At the centre of this binding site sits a tryptophan, on a target loop that all three CDRs of our nanobody touch. The target is a bacterial TumE family protein from a toxin-antitoxin system.

Target sequence: MLILKLLSDADFIVSYEVHDYRQWDRGFYYNIRIVFIDSSMLIAREYIDEPQRDYSFHWQNSDNKLLKRWDNAPHYRELMTFPYHMHMESWVIESMVVSLEDVLTQIEGILKDKKS

Starting nanobody: QVQLVESGGGSVQAGGSLRLSCAASGSTVSNLIMGWFRQAPGKEREGVAALDAGAGSKYYADSVKGRFTVSLDNAKNTVYLQMNSLKPEDTALYYCAAAYYGTDSPSDPDGYDYWGQGTQVTVSA

Predicted structure:
Amino acid sequence: MLILKLLSDADFIVSYEVHDYRQWDRGFYYNIRIVFIDSSMLIAREYIDEPQRDYSFHWQNSDNKLLKRWDNAPHYRELMTFPYHMHMESWVIESMVVSLEDVLTQIEGILKDKKS
Amino acid sequence: QVQLVESGGGSVQAGGSLRLSCAASGSTVSNLIMGWFRQAPGKEREGVAALDAGAGSKYYADSVKGRFTVSLDNAKNTVYLQMNSLKPEDTALYYCAAAYYGTDSPSDPDGYDYWGQGTQVTVSA
Repeated sequence: MLILKLLSDADFIVSYEVHDYRQWDRGFYYNIRIVFIDSSMLIAREYIDEPQRDYSFHWQNSDNKLLKRWDNAPHYRELMTFPYHMHMESWVIESMVVSLEDVLTQIEGILKDKKS
Repeated sequence: QVQLVESGGGSVQAGGSLRLSCAASGSTVSNLIMGWFRQAPGKEREGVAALDAGAGSKYYADSVKGRFTVSLDNAKNTVYLQMNSLKPEDTALYYCAAAYYGTDSPSDPDGYDYWGQGTQVTVSA
């Protein structure tokens, strides 16, 4: 699995644990916990059953508080404004296929910036 | 330490355009969540627009949708707010803000850790 080599070669990663991995003709699924040098953790899930791709990358600190989330669930950001006009403001995803590699690159950059 | 410097403010007639710039140092803008806020005299600071380049997401307040656009230039480590079809109601001190970590509330000033000094935008009738 190419992603495991990426995890093993990264100097900002302390450890990882594969909770689940399954593979079939048209896809795969994984659930990996990745621990970083600042003791934060990424819970990485990805499901591919071509042509469908779903992902959820959940970055949290050592107290399990959410730091940042990447997922491809565009309906999760729907605002509820009727009948009671609850004002909820949220991000709009404009485009993007975000890979685990993209997320790890961003986390590496953040960790290096916070050390400087 | 992230530092932010706004520029590009000024005076313009209603219907005109301005582009605000926010130059960042101490981090790359692609590692940051960048927000634009404004404050008019006697009013509370309000979120106008935001960009999370790493997540591929943007936010615009309803009052500016279709008129304002947020973008970035990685080579200059700068985020822009393009303001078109300006109205007198857009007159305010505009601030750039940044954070490493995100929440579901891009317009909440409490979600941002680093702030610029502000740049004045004045739109005359």

Every structure and every effect on binding here is computed, not measured. Numbering runs sequentially along each chain, without an antibody scheme. Changes are always to the nanobody, and each variant is compared with the baseline, the best design so far.

## T28S + Y100V

Our Thr28 grazes target Asp113, while Tyr100 lies against Ile110, Asp113 and Lys114 on the same helix. Replacing both is predicted to weaken binding. Ser28 makes no lasting contact and Val100 only brushes Ile110, so valine is probably too short to cover this surface.

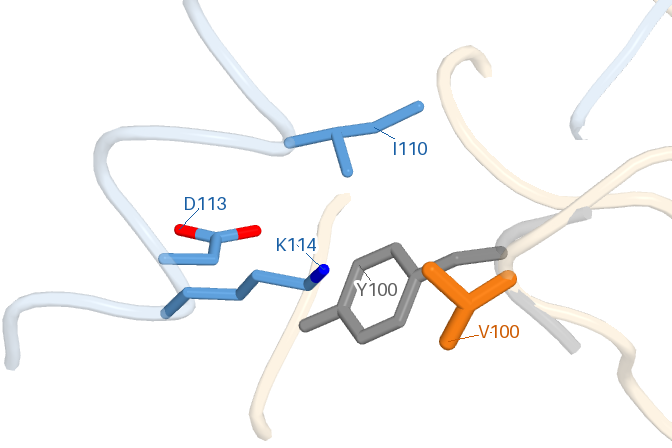
Y100V beside target Ile110, Asp113 and Lys114, with the old side chain gray, the new one orange and target residues blue. In every panel, a dashed line is a polar contact in that particular model; only those that persist from model to model count as bonds in the text.

## S27A + S105R

Binder Ser27 hydrogen-bonds to target Asp113, and Ser105 just reaches Glu89. The modelled interaction gets stronger, and both changes enter the baseline. Neither new side chain makes much contact, but our Thr28 backbone now bonds to Asp113 and Asn31 meets Ile110. CDR1 may simply sit better.

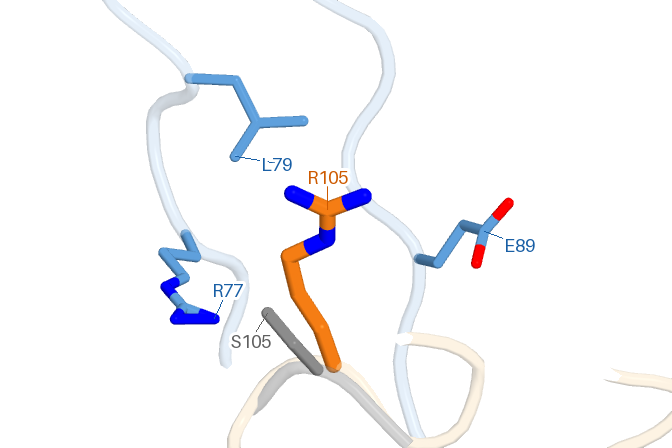
S105R with target Arg77, Leu79 and Glu89.

## I33V + G54S

Our Ile33 rests on the central tryptophan, Trp91, and Gly54 skims target Trp70 and Gln106. This pair is expected to hurt. Yet Val33 still touches Trp91, and Ser54 adds hydrogen bonds to Lys68, Trp70 and Gln106. The contacts don't explain the loss.

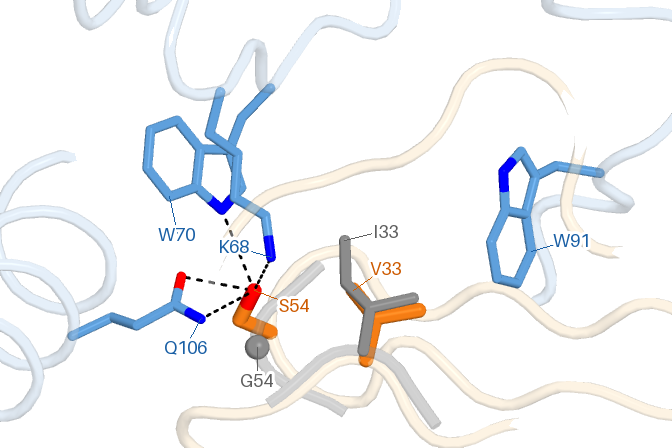
G54S and I33V among target Lys68, Trp70, Trp91 and Gln106.

## I33R + G56Y

Again we replace Ile33 on Trp91, now with Gly56, which pairs backbone to backbone with target Glu94 and Ser95. The variant is predicted to strengthen binding and becomes the baseline. Arg33 stays on Trp91, while Tyr56 keeps the Glu94 bond and lies against Ser95 and Val98. The added packing plausibly helps, though either change could be responsible.

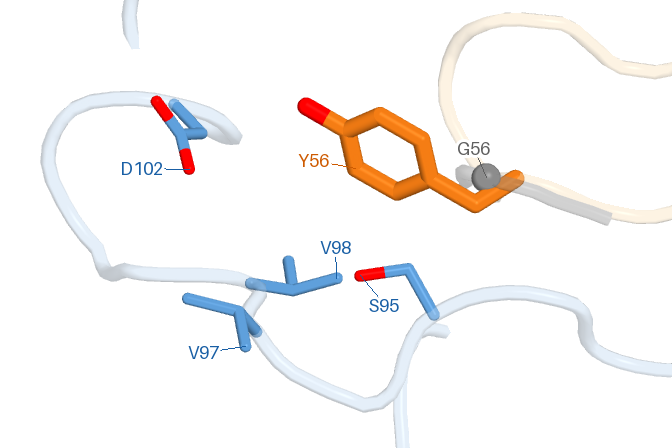
G56Y with target Ser95, Val97, Val98 and Asp102.

## Y59F + S107K

Binder Tyr59 leans on target Trp91, and Ser107 has no stable partner. Predicted binding is essentially unchanged, so the baseline stays. Phe59 spreads over Glu89, Ser90 and Trp91, and Lys107 forms a salt bridge with Glu89. An exposed charge pair may gain little over contact with water.

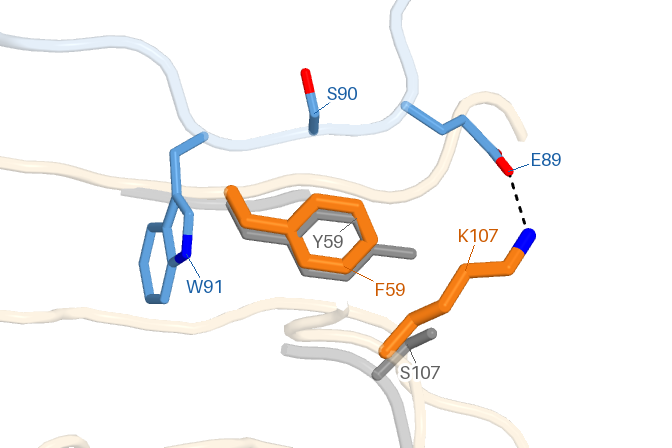
Y59F and S107K near target Glu89, Ser90 and Trp91.

## N31D + Y56F

Our Asn31 hydrogen-bonds to target Asp113 and the Gly109 backbone, while Tyr56 covers Ser95 and Val98. The modelled interaction gets much weaker. Phe56 keeps the Glu94 backbone bond and touches Val97 and Val98. Asp31 loses its hydrogen bonds and sets a negative charge beside Asp113, making repulsion the likelier cause.

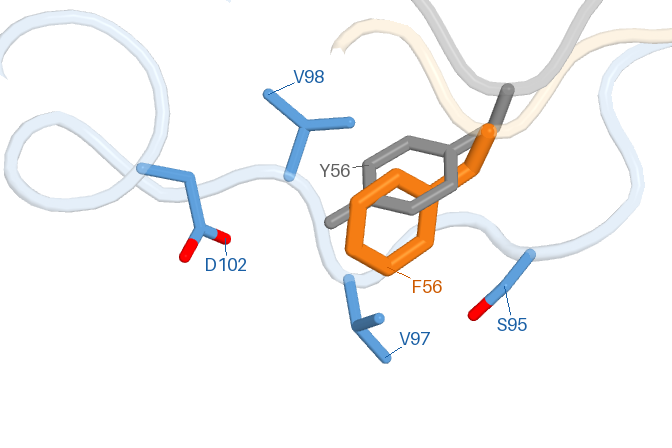
Y56F with target Ser95, Val97, Val98 and Asp102.

## Y100F + D104N

Binder Tyr100 lies along the target helix, and Asp104 has a salt bridge to Arg69 and a backbone bond to Ser90. Together, these changes are expected to hurt badly. Phe100 preserves the helix contacts, but Asn104 merely grazes Trp91, and our Thr103 loses its bond to that residue. The missing charge probably loosens CDR3.

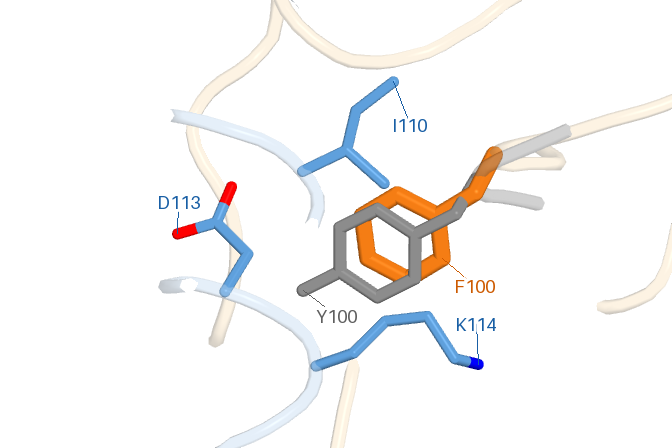
Y100F against target Ile110, Asp113 and Lys114.

## T28R + D52R

Our Thr28 backbone bonds to target Asp113, while Asp52 pairs with Lys68 and touches Trp91. Two arginines here are predicted to weaken binding sharply. No reliable binding arrangement emerges, so we can only infer a cause: Arg52 would bring bulk and positive charge up against Lys68.

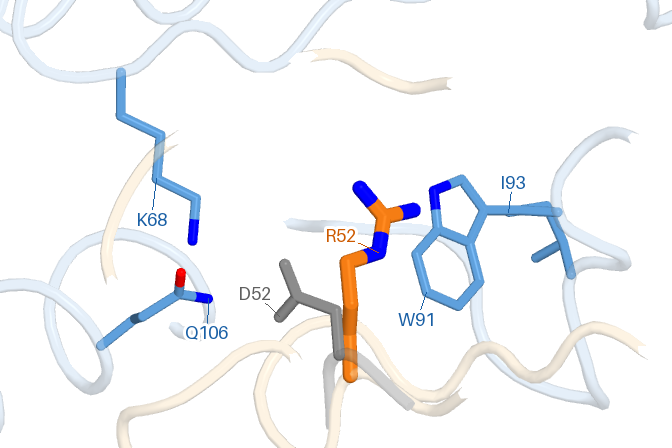
D52R with target Lys68, Trp91, Ile93 and Gln106.

## A27I + P106D

Binder Ala27 brushes target Asp113, and Pro106 nestles against Ser90 and Trp91. The modelled interaction becomes far weaker, and the nanobody's placement is uncertain. Aspartate may suit the tryptophan surface poorly, and losing proline could relax the loop.

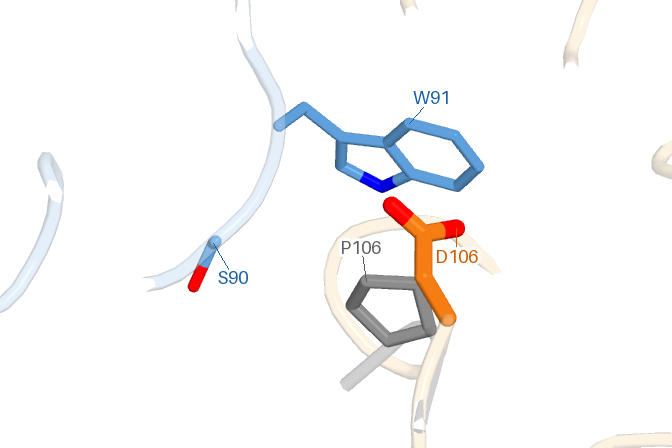
P106D, laid onto the earlier design's pose, beside target Ser90 and Trp91.

## R33L + Y56N + Y101F

Our Arg33 touches target Trp91, Tyr56 covers Ser95 and Val98, and Tyr101 meets Trp59, Leu67 and Lys114. A large weakening is predicted. The nanobody shifts: Asn56 pairs with Met96 instead of Glu94, Phe101 loses Lys114, and our positions 33, 50, 52 and 57 leave Trp91. Uncovering that ring is probably costly.

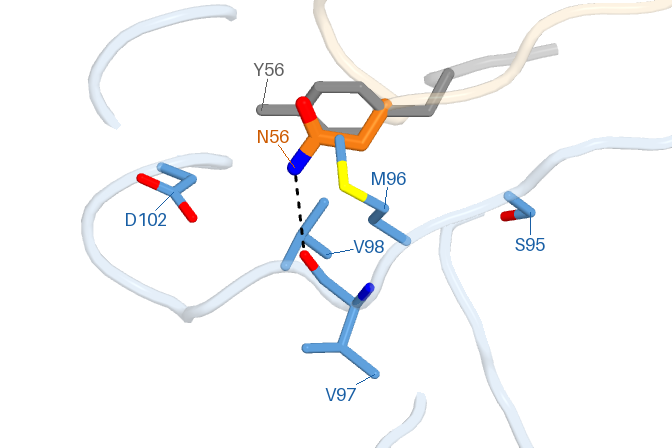
Y56N with target Ser95, Met96, Val97, Val98 and Asp102.

## G54I + Y101W

The backbone of our Gly54 bonds to target Trp70, and Tyr101 sits among Trp59, Leu67 and Lys114. Enlarging both is expected to hurt greatly. The complex can't be modelled with confidence, and crowding at either spot is a reasonable guess.

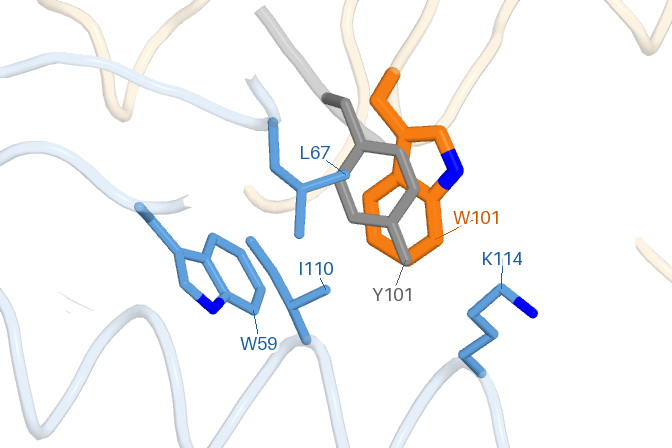
Y101W with target Trp59, Leu67, Ile110 and Lys114.

## Y56D + Y59E

Binder Tyr56 rests on target Ser95 and Val98, and Tyr59 on Trp91. With acids in their place, the modelled interaction gets much weaker. The nanobody moves, Asp56 pairs with the Met96 backbone, and although Glu59 touches Trp91 and Ile93, our Arg33, Asp52 and Ser57 come off Trp91. Acids likely replace aromatic packing poorly, especially near target Glu89 and Glu94.

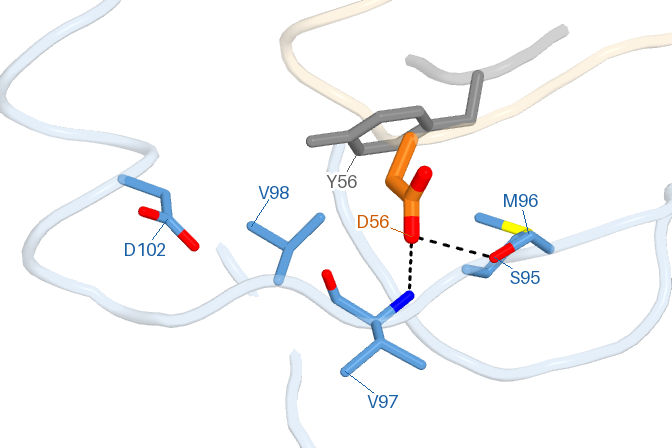
Y56D with target Ser95, Met96, Val97, Val98 and Asp102.

## Y56L + Y100D + Y101L

These three tyrosines cover target Val98, the helix around Asp113, and Trp59 with Leu67, respectively. Replacing them is predicted to weaken binding severely, and no dependable pose remains. Losing the rings probably matters, and Asp100 could also repel Asp113.

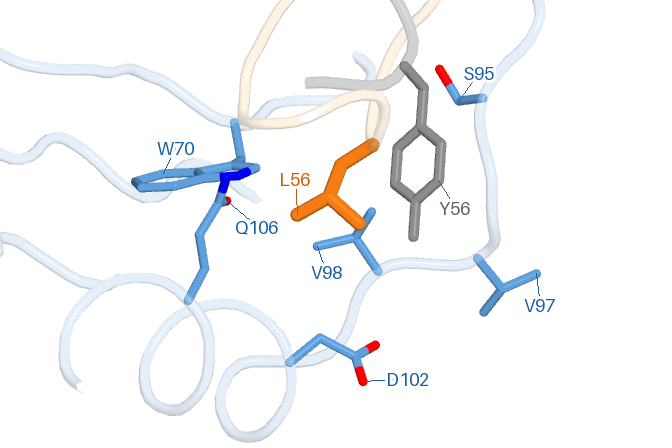
Y56L with target Trp70, Ser95, Val97, Val98, Asp102 and Gln106.

## M34V + A53P + Y59F

Our Met34 and Ala53 have no persistent target contact, while Tyr59 touches Trp91. The combination is expected to help, and all three join the baseline. Phe59 contacts Glu89 and Trp91, and our Gly54 backbone gains a bond to Gln106. Y59F brought no net gain alongside S107K, so Val34 and Pro53, though still out of contact, may help by shaping the loops.

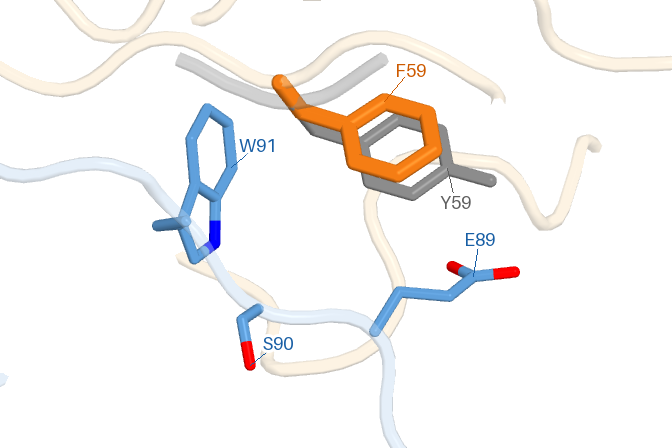
Y59F with target Glu89, Ser90 and Trp91.

## G54Y + P106I

Binder Gly54 bonds through its backbone to target Trp70 and Gln106, and Pro106 touches Glu89 and Trp91. The modelled interaction gets far weaker. Tyr54 lands on Thr105 and Gln106, and Ile106 keeps Trp91, but the nanobody shifts. Our Arg33 and Asp52 leave Trp91, and Tyr56 loses its Glu94 bond. Every variant replacing Gly54 fares worse, suggesting little room there, though none changes it alone.

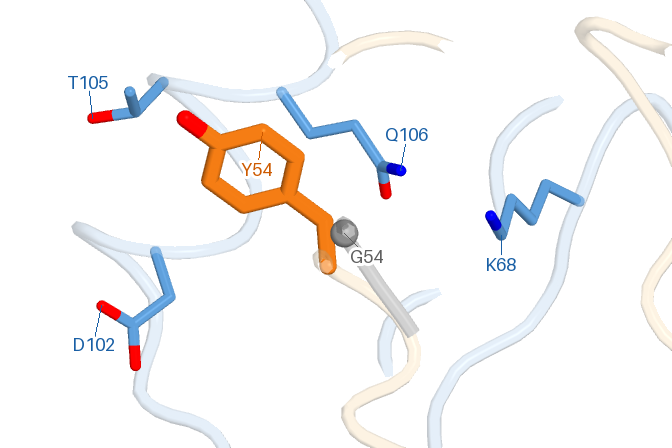
G54Y with target Lys68, Asp102, Thr105 and Gln106.

## What the target wants

The best design carries S27A + I33R + M34V + A53P + G56Y + Y59F + S105R. It is predicted to bind far more strongly than the start, with a confidently modelled interface.

Final nanobody: QVQLVESGGGSVQAGGSLRLSCAASGATVSNLRVGWFRQAPGKEREGVAALDPGAYSKFYADSVKGRFTVSLDNAKNTVYLQMNSLKPEDTALYYCAAAYYGTDRPSDPDGYDYWGQGTQVTVSA

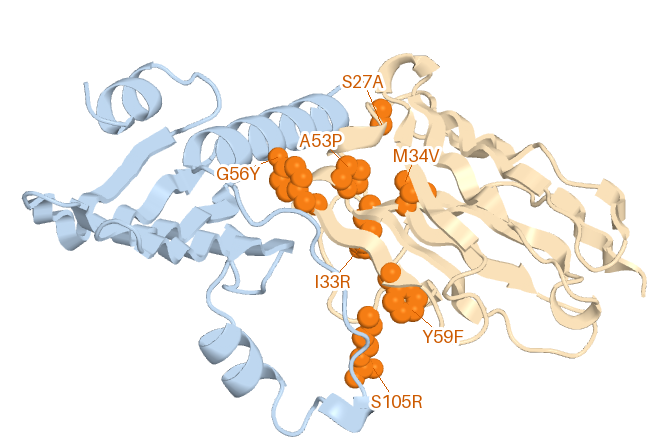
The final complex, with the target pale blue, the binder pale orange and side chains that differ from the start as orange spheres.

The predictions favor surrounding target Trp91, here with binder Arg33, Ala50, Asp52, Ser57, Phe59 and Pro106. They favor tyrosines at binder position 56 over Val98, at 100 along the helix, and at 101 against Trp59 and Leu67. Our Asp52 and Asp104 answer the target's Lys68 and Arg69, while neutral Asn31 suits Asp113. Backbone bonds from our Tyr56, Lys58 and Gly102 to target Glu94, Val92 and Leu67 hold the loops in register.

Since changes always come in groups, single-position lessons remain inferences. Still, the predictions argue against replacing Gly54 or Pro106, removing the acids at 52 and 104, trading those tyrosines for smaller nonaromatic residues, or placing negative charge near target Asp113.